A helical minibinder against a PqqD family protein

The starting design is a 90-residue minibinder that lays its second and third helices against a largely helical, acidic face of its target, a PqqD family protein from a Flavobacteriaceae bacterium. Every structure and every effect on binding described here is a computed estimate, and none has been measured.

Target sequence: MNKITKIKITKEEYKNISKYTAIPIGIVFLEEKKGCYLQGNKEDFEKLLDKLSNYFVEHGTDKKEEINAIGYNIERLIDKLSIIYDEN

Starting design: MKTIEEFKKEVEEFEVKDDDEVGKDIKNKILWYISLIEKAKDNEEKLMVAKKIKLGALYSKEVLAEEPEKYKDLVNLVDVLEEFADELEQ

Backbone model:
């Protein structure tokens, strides 16, 4: 069963996601008066989370394994997208 | 020791107030990491998942450190998640 989830993001966050990875086709970017959103099902958001996490491992730390600016941006995005695991 | 299934249930039952967006985000992220542990099949996937968890835990604990008394129990859940990550590397 494909539950559709609508997740609030900023325009800047959408641009950052697009720089880091291809967005799964089933996820739609929406611009509305109240703000911007990503809309899709859980399976496609899980794919996006996986892609972002892969990018984080490859580019989100420096040589000392400290989180860099890209890593912080990705982790903030992962926090927002993790709502797909909210059972309430 | 606690199994991943027992830990998953503990996290699912952990209550976060409706207006605590930070706590809810991190609880949900722990559930996502548990799903990665459950899906990892070979050693290469397990090592990657462990690395993802350890880096995500580092970030999450930085965020939770803003209110350490409020988030003490949630930090404990992140610590347990890191223990599962260590076991994946073995």
């Amino acid at each position: 069963m494909n539950k559709i989830t609508k997740i609030k993001i900023t325009k800047e966050e959408y641009k950052n996601i697009s720089k880091y990875t291809a967005i799964p086709i089933g996820i739609v970017f929406l611009e509305e008066k109240k703000g911007c959103y990503l809309q899709g099902n859980k399976e496609d958001f899980e794919k996006l989370l996986d892609k972002l996490s892969n990018y984080f491992v490859e580019h989100g730390t420096d040589k000392k394994e400290e989180i860099n600016a890209i890593g912080y941006n990705i982790e903030r995005l992962i926090d927002k997208l993790s709502i797909i695991y909210d059972e309430n | 020791m606690k199994t991943i299934e027992e830990f998953k249930k503990e996290v699912e039952e952990f209550e976060v107030k409706d207006d605590d967006e930070v706590g809810k985000d991190i609880k949900n992220k722990i559930l996502w990491y548990i799903s990665l542990i459950e899906k990892a099949k070979d050693n290469e996937e397990k090592l990657m998942v462990a690395k993802k968890i350890k880096l995500g835990a580092l970030y999450s604990k930085e965020v939770l450190a803003e209110e350490p008394e409020k988030y003490k129990d949630l930090v404990n859940l992140v610590d347990v998640l890191e223990e599962f990550a260590d076991e994946l590397e073995q």

On the binder's second helix, W32 rests against the target's L49, S53, I78 and Y85, with L31 also touching Y85. Binder K29 forms salt bridges with target E75 and D79, and K39 forms one with E46. On the third helix, binder M48, K51, K52 and L55 gather around target V57, while L58, Y59 and E62 cover the region of target I67 and Y72. Each trial alters the running best, which at first is this design.

Trial 1 is K52N, and the predicted outlook for binding is strongly negative. Binder K52, on the third helix, forms a salt bridge with target D50, hydrogen-bonds to N54 and lies against S53, N54 and V57. With asparagine there, the binder cannot be placed on the target with confidence. Asparagine is short and neutral, so it probably lacks both the reach and the charge that suit this site.

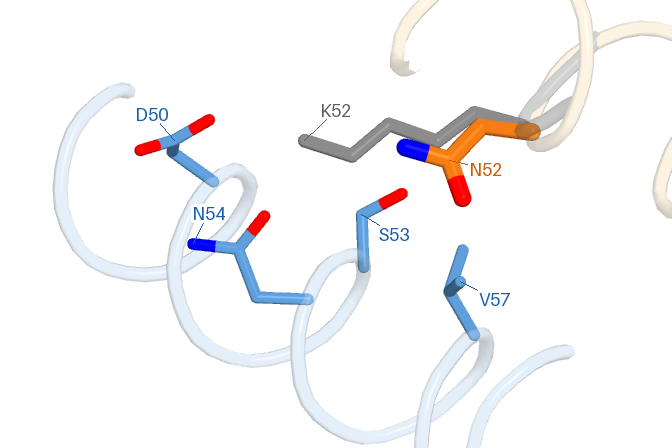
K52N laid onto the earlier design's pose, with the old side chain in gray, the new one in orange and target D50, S53, N54 and V57 in blue. Here and below, any dashes link polar atoms that lie close in one sampled model; the description keeps to bonds found in a majority of the models.

Trial 2 makes the change N28Y, which is predicted to be neutral for binding. Binder N28, on the second helix, touches target S82, Y85 and D86. Tyrosine keeps these neighbors, reaches I83 and hydrogen-bonds to D86, while binder K52 loses touch with V57. There is room for a ring, but the added contact brings no clear benefit, and the starting design stays.

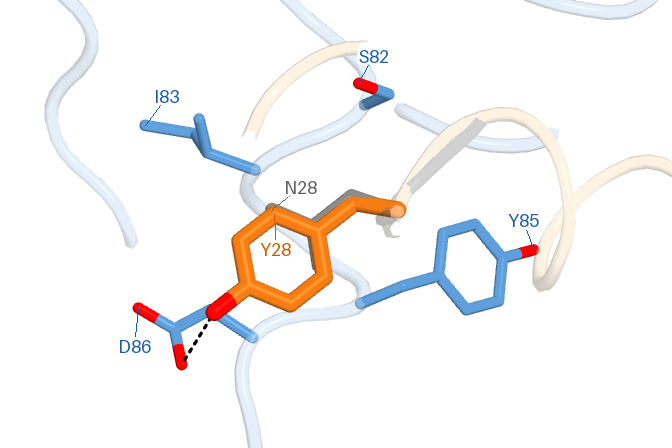
N28Y beside target S82, I83, Y85 and D86.

Trial 3 compares L55V/Y59F with the running best, and the running best is predicted to bind far better. Both positions are on the third helix. Binder L55 touches target F56, V57 and T61, whereas the shorter valine touches F56 and I67. Phenylalanine keeps the contacts of Y59 with target Y72 and E75 and adds I67. Elsewhere, binder D25 loses a backbone hydrogen bond to S82, and E62 no longer rests against Y72. Poorer filling at 55 or the missing hydroxyl at 59 could be responsible, and the trial cannot separate them.

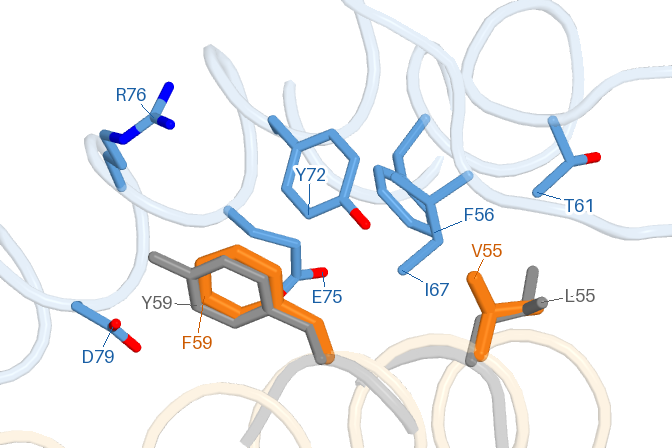
L55V/Y59F among target F56, T61, I67, Y72 and E75.

Trial 4 is K52E, with a sharply negative predicted outlook. The lysine's salt bridge to target D50 and its hydrogen bond to N54 give way to a complex with no dependable arrangement. Glutamate would bring a negative charge toward D50, so repulsion is plausible. Neutral asparagine fares badly too, however, which suggests that losing the lysine is damaging in itself.

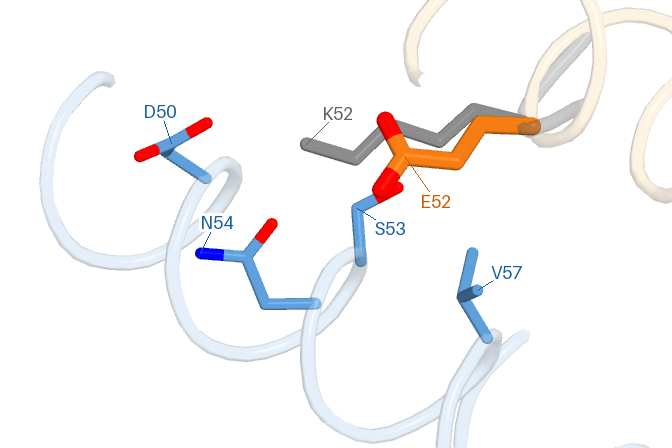
K52E laid onto the earlier design's pose, near target D50, S53, N54 and V57.

Trial 5 introduces D25W, and the computed verdict is neutral. Binder D25, on the second helix, lies against target D79 and has a backbone hydrogen bond with S82. Tryptophan preserves both, as is reasonable for a bond made through the backbone, and binder K52 again slips off V57. The large ring finds no new partner, so the running best is kept.

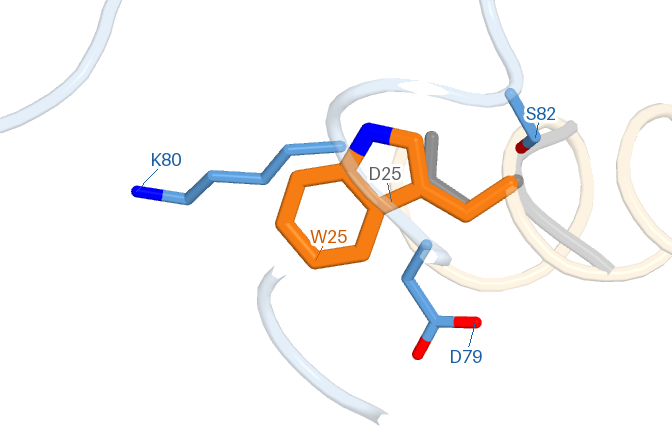
D25W beside target D79, K80 and S82.

Trial 6 tests N28E/Y59E, and of the two designs the running best is expected to be much the stronger binder. Binder N28 had touched target S82, Y85 and D86, and Y59 had covered Y72 and E75. The variant has no reliable placement. Each new glutamate would face an acidic neighbor, D86 or E75, and the ring at 59 is lost as well. Either change or both may account for the result.

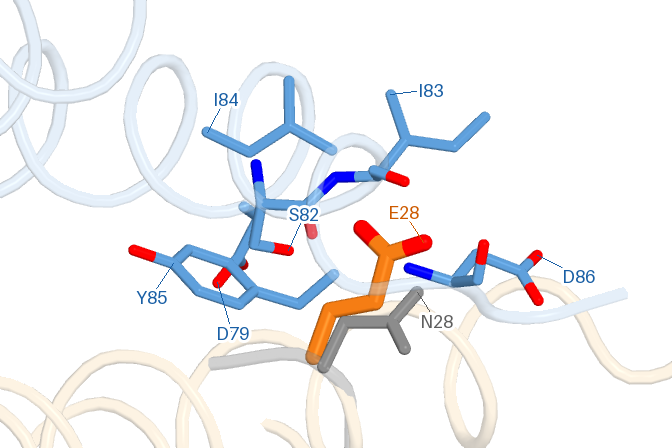
N28E laid onto the earlier design's pose, near target S82, I83, Y85 and D86.

Trial 7 is K51E/Y59F, and its predicted outlook is negative. Glutamate at binder position 51, on the third helix, still touches target V57, and phenylalanine still touches Y72 and E75. Binder K52 loses V57, but that also happens in neutral trials, so the contacts explain little. Reversing a charge near an acidic surface may be costly, as may removing the tyrosine hydroxyl. Y59F has now appeared in two weaker variants, though each time with another change.

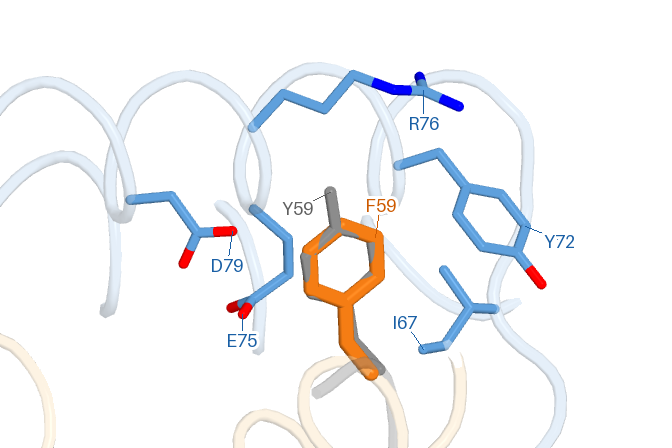
Y59F near target I67, Y72, E75, R76 and D79.

Trial 8 makes the change K29N, which is predicted to destabilize binding severely. Binder K29 runs from the second helix past target I78 to pair with E75 and D79. With asparagine, the prediction settles on no trustworthy binding mode. A short amide can make hydrogen bonds, but it cannot offset the charge of neighboring carboxylates, which is probably what the lysine contributes.

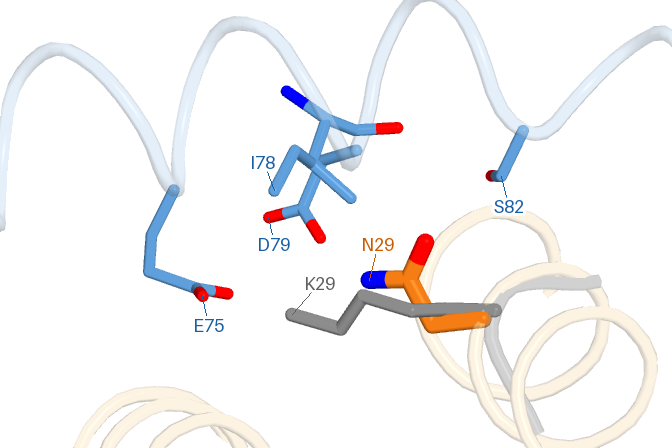
K29N laid onto the earlier design's pose, near target E75, I78, D79 and S82.

Trial 9 sets E62K against the running best, and the prediction favors the running best by a wide margin. Binder E62, on the third helix, lies against target Y72 and hydrogen-bonds to it. In the variant the binder sits differently, and K62 touches Y85, on another part of the target. Lysine cannot accept a hydrogen bond as glutamate does, which may weaken the original arrangement. Even on an acidic target, a positive charge has to suit its immediate neighbors.

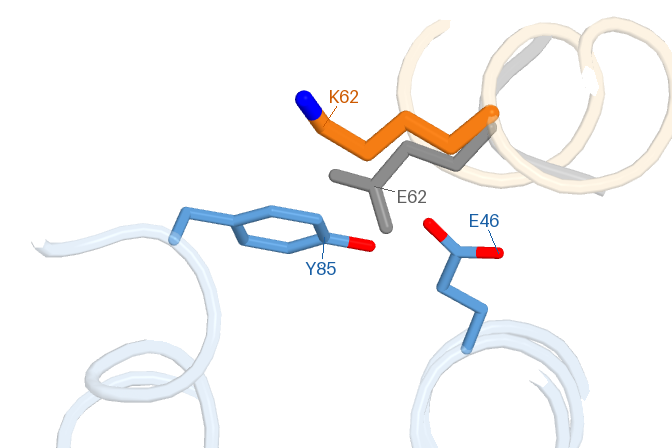
E62K with the old binder laid onto the new pose, near target E46 and Y85.

Trial 10 is K29L, and the outlook for binding is computed to be very poor. Leucine might in principle replace the lysine's nonpolar contact with target I78, but it cannot form the salt bridges to E75 and D79, and the binder's position becomes uncertain. A polar and a nonpolar replacement have now both fared badly, which points to the positive charge as the important feature.

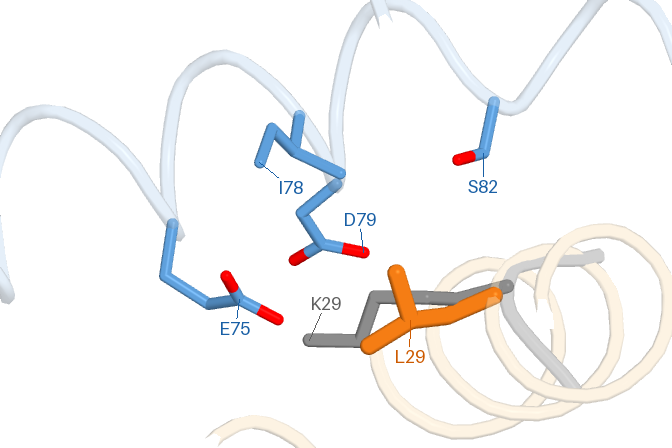
K29L near target E75, I78, D79 and S82.

Trial 11 introduces L58K, which is predicted to stabilize binding. Binder L58, on the third helix, touches I67 in a target loop. Lysine keeps that contact and adds a salt bridge to the adjacent E66. Its hydrocarbon stem can stand in for leucine while its charged tip reaches the acid, which probably outweighs the loss of binder K52's contact with V57 and of E62's packing against Y72. L58K is carried forward into the running best.

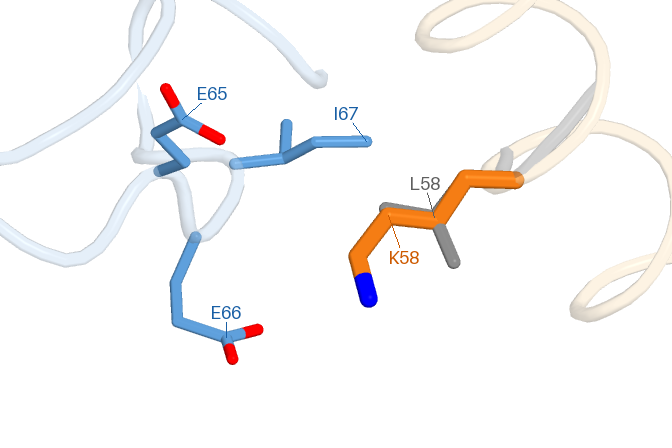
L58K beside target E65, E66 and I67.

Trial 12 tests K52R, and the better predicted binder is the running best. In that design, binder K52 touches and hydrogen-bonds to target S53 and N54. Arginine forms a salt bridge with D50, touches S53 and hydrogen-bonds to N54, but it gives up the S53 hydrogen bond and the packing against N54. Binder K58 also loses I67. Keeping the charge is less harmful than removing or reversing it, yet the broader tip of arginine seems to fit less well.

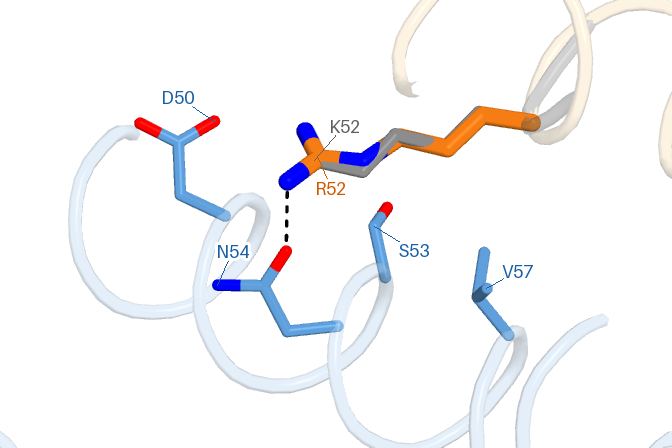
K52R among target D50, S53, N54 and V57.

Trial 13 is K58T/Y59H, with an unfavorable predicted outlook. Threonine at binder position 58 still touches target I67 but has no salt bridge to E66. Histidine keeps the contacts of Y59 with Y72 and E75, and binder D25 loses its backbone hydrogen bond to S82. The missing salt bridge fits the lesson of L58K, although the smaller ring at 59 may share the blame.

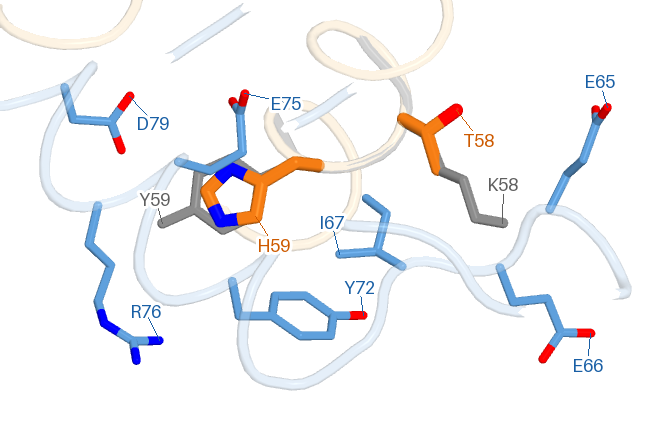
K58T/Y59H near target E66, I67, Y72 and E75.

Trial 14 makes the change Y33L, and the computed verdict is strongly destabilizing. Binder Y33, on the second helix, only grazes target E75, and leucine makes no lasting contact with the target. That small local difference does not explain the result. Farther away, binder D25 loses its backbone bond to S82, K52 its packing against N54, and K58 its salt bridge to E66. The tyrosine may help hold the binder's helices in register with the target.

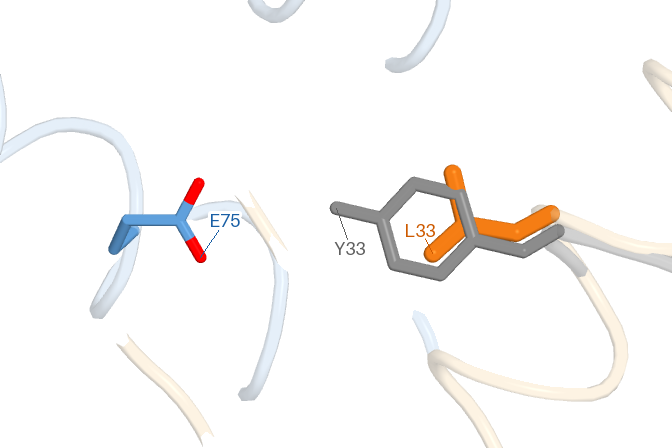
Y33L near target E75.

Trial 15 returns to K52E, now alongside K58, and the running best is predicted to bind far more strongly. The hydrogen bonds of binder K52 to target S53 and N54 are replaced by a complex too uncertain to interpret. The gain at position 58 apparently cannot make up for an acid placed near target D50.

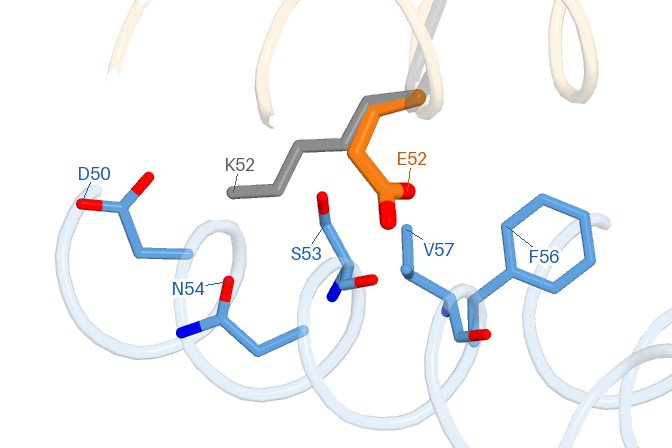
K52E laid onto the earlier design's pose, near target D50, S53, N54, F56 and V57.

Trial 16 is N28H, and the predicted outlook is neutral. Like tyrosine before it, histidine keeps the binder's contacts with target S82, Y85 and D86, adds I83 and hydrogen-bonds to D86. Two different rings thus add the same contacts without clear gain, perhaps because a hydrogen bond at an exposed edge merely replaces one to water. N28 stays.

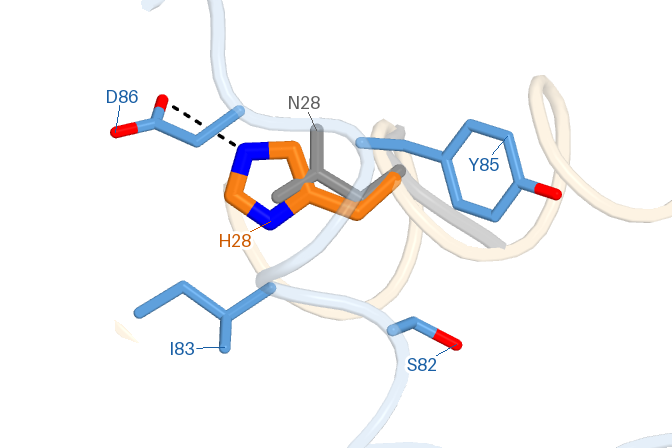
N28H beside target S82, I83, Y85 and D86.

Trial 17 introduces K58Y, which is predicted to destabilize binding. Binder K58 pairs with target E66 and lies against I67, whereas tyrosine loses the salt bridge and only brushes I67. This single change supports the view that the loop favors a flexible, positive side chain over mere bulk.

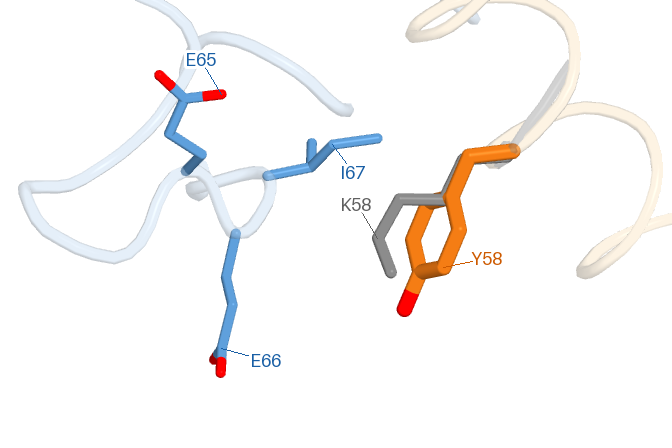
K58Y beside target E65, E66 and I67.

Trial 18 compares E12K with the running best, and the better predicted binder is the variant. Binder E12, on the first helix, has no stable target contact in the running best, though in the starting design it lies near the similarly charged target E87. Lysine rests against E87 and forms a salt bridge with it. The reversal probably turns a mild repulsion into an attraction, and E12K is carried forward.

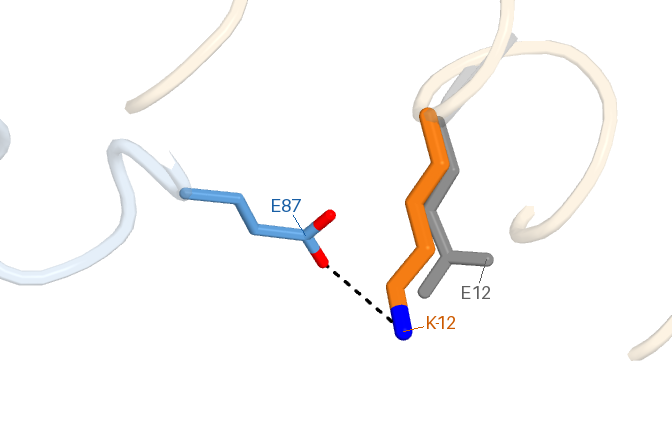
E12K beside target E87.

Trial 19 is D25N/S60N, and its predicted outlook is positive. Binder D25 sits against target D79, acid beside acid. Asparagine keeps the contact without the charge, although the backbone hydrogen bond to S82 is lost. On the third helix, binder S60 has no regular target partner, and N60 just reaches E75. Binder K58 also settles against E66, and E62 regains its packing against Y72. Relief of repulsion is an appealing explanation, but D25W also removed that charge, in the starting design, without benefit. Neither change can take the credit alone, and both are kept.

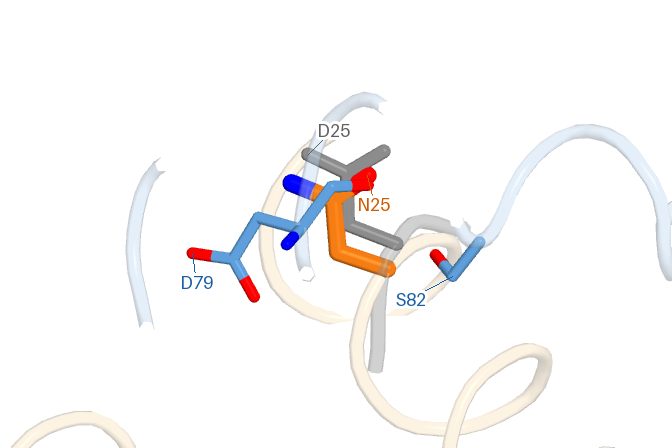
D25N beside target D79 and S82.

The best design overall carries E12K/D25N/L58K/S60N. It is predicted to bind far better than the starting design, and its interface is modelled with confidence.

Final design: MKTIEEFKKEVKEFEVKDDDEVGKNIKNKILWYISLIEKAKDNEEKLMVAKKIKLGAKYNKEVLAEEPEKYKDLVNLVDVLEEFADELEQ

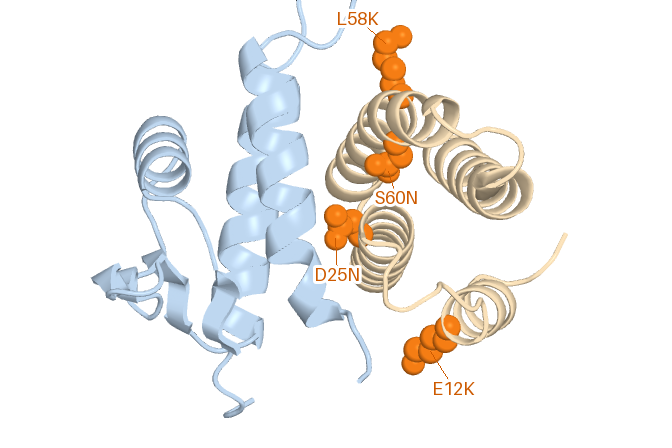
The final complex, with the target in pale blue, the binder in pale orange and the side chains that differ from the start as orange spheres.

The predictions favor a binder that answers this target's acids with well-placed lysines. Binder K29, facing target E75 and D79, and K52, facing D50, S53 and N54, tolerate none of the replacements tried, including arginine at 52. Lysines at 58 and 12 improve predicted binding, apparently by reaching target E66 and E87. Between these charges, binder W32, L31, M48 and L55 cover the nonpolar surface formed by target L49, F56, V57, I78 and Y85. None of these is changed alone, so the case for keeping them, like that for binder K39, rests mainly on the modelled structure.

The predictions also favor keeping binder Y33 despite its slight contact, and E62 as a hydrogen-bond partner for target Y72. Tyrosine is the cautious choice at 59, where it hydrogen-bonds to target D79 in the final design, although it is only ever replaced together with another residue. Binder positions 25 and 28 accept rings without gain, and asparagines at 25 and 60 are favored as a pair. The things to avoid are new acids facing the target's carboxylates, neutral replacements for the paired lysines, and a lysine at 62, where the added positive charge comes with a different pose and much weaker predicted binding.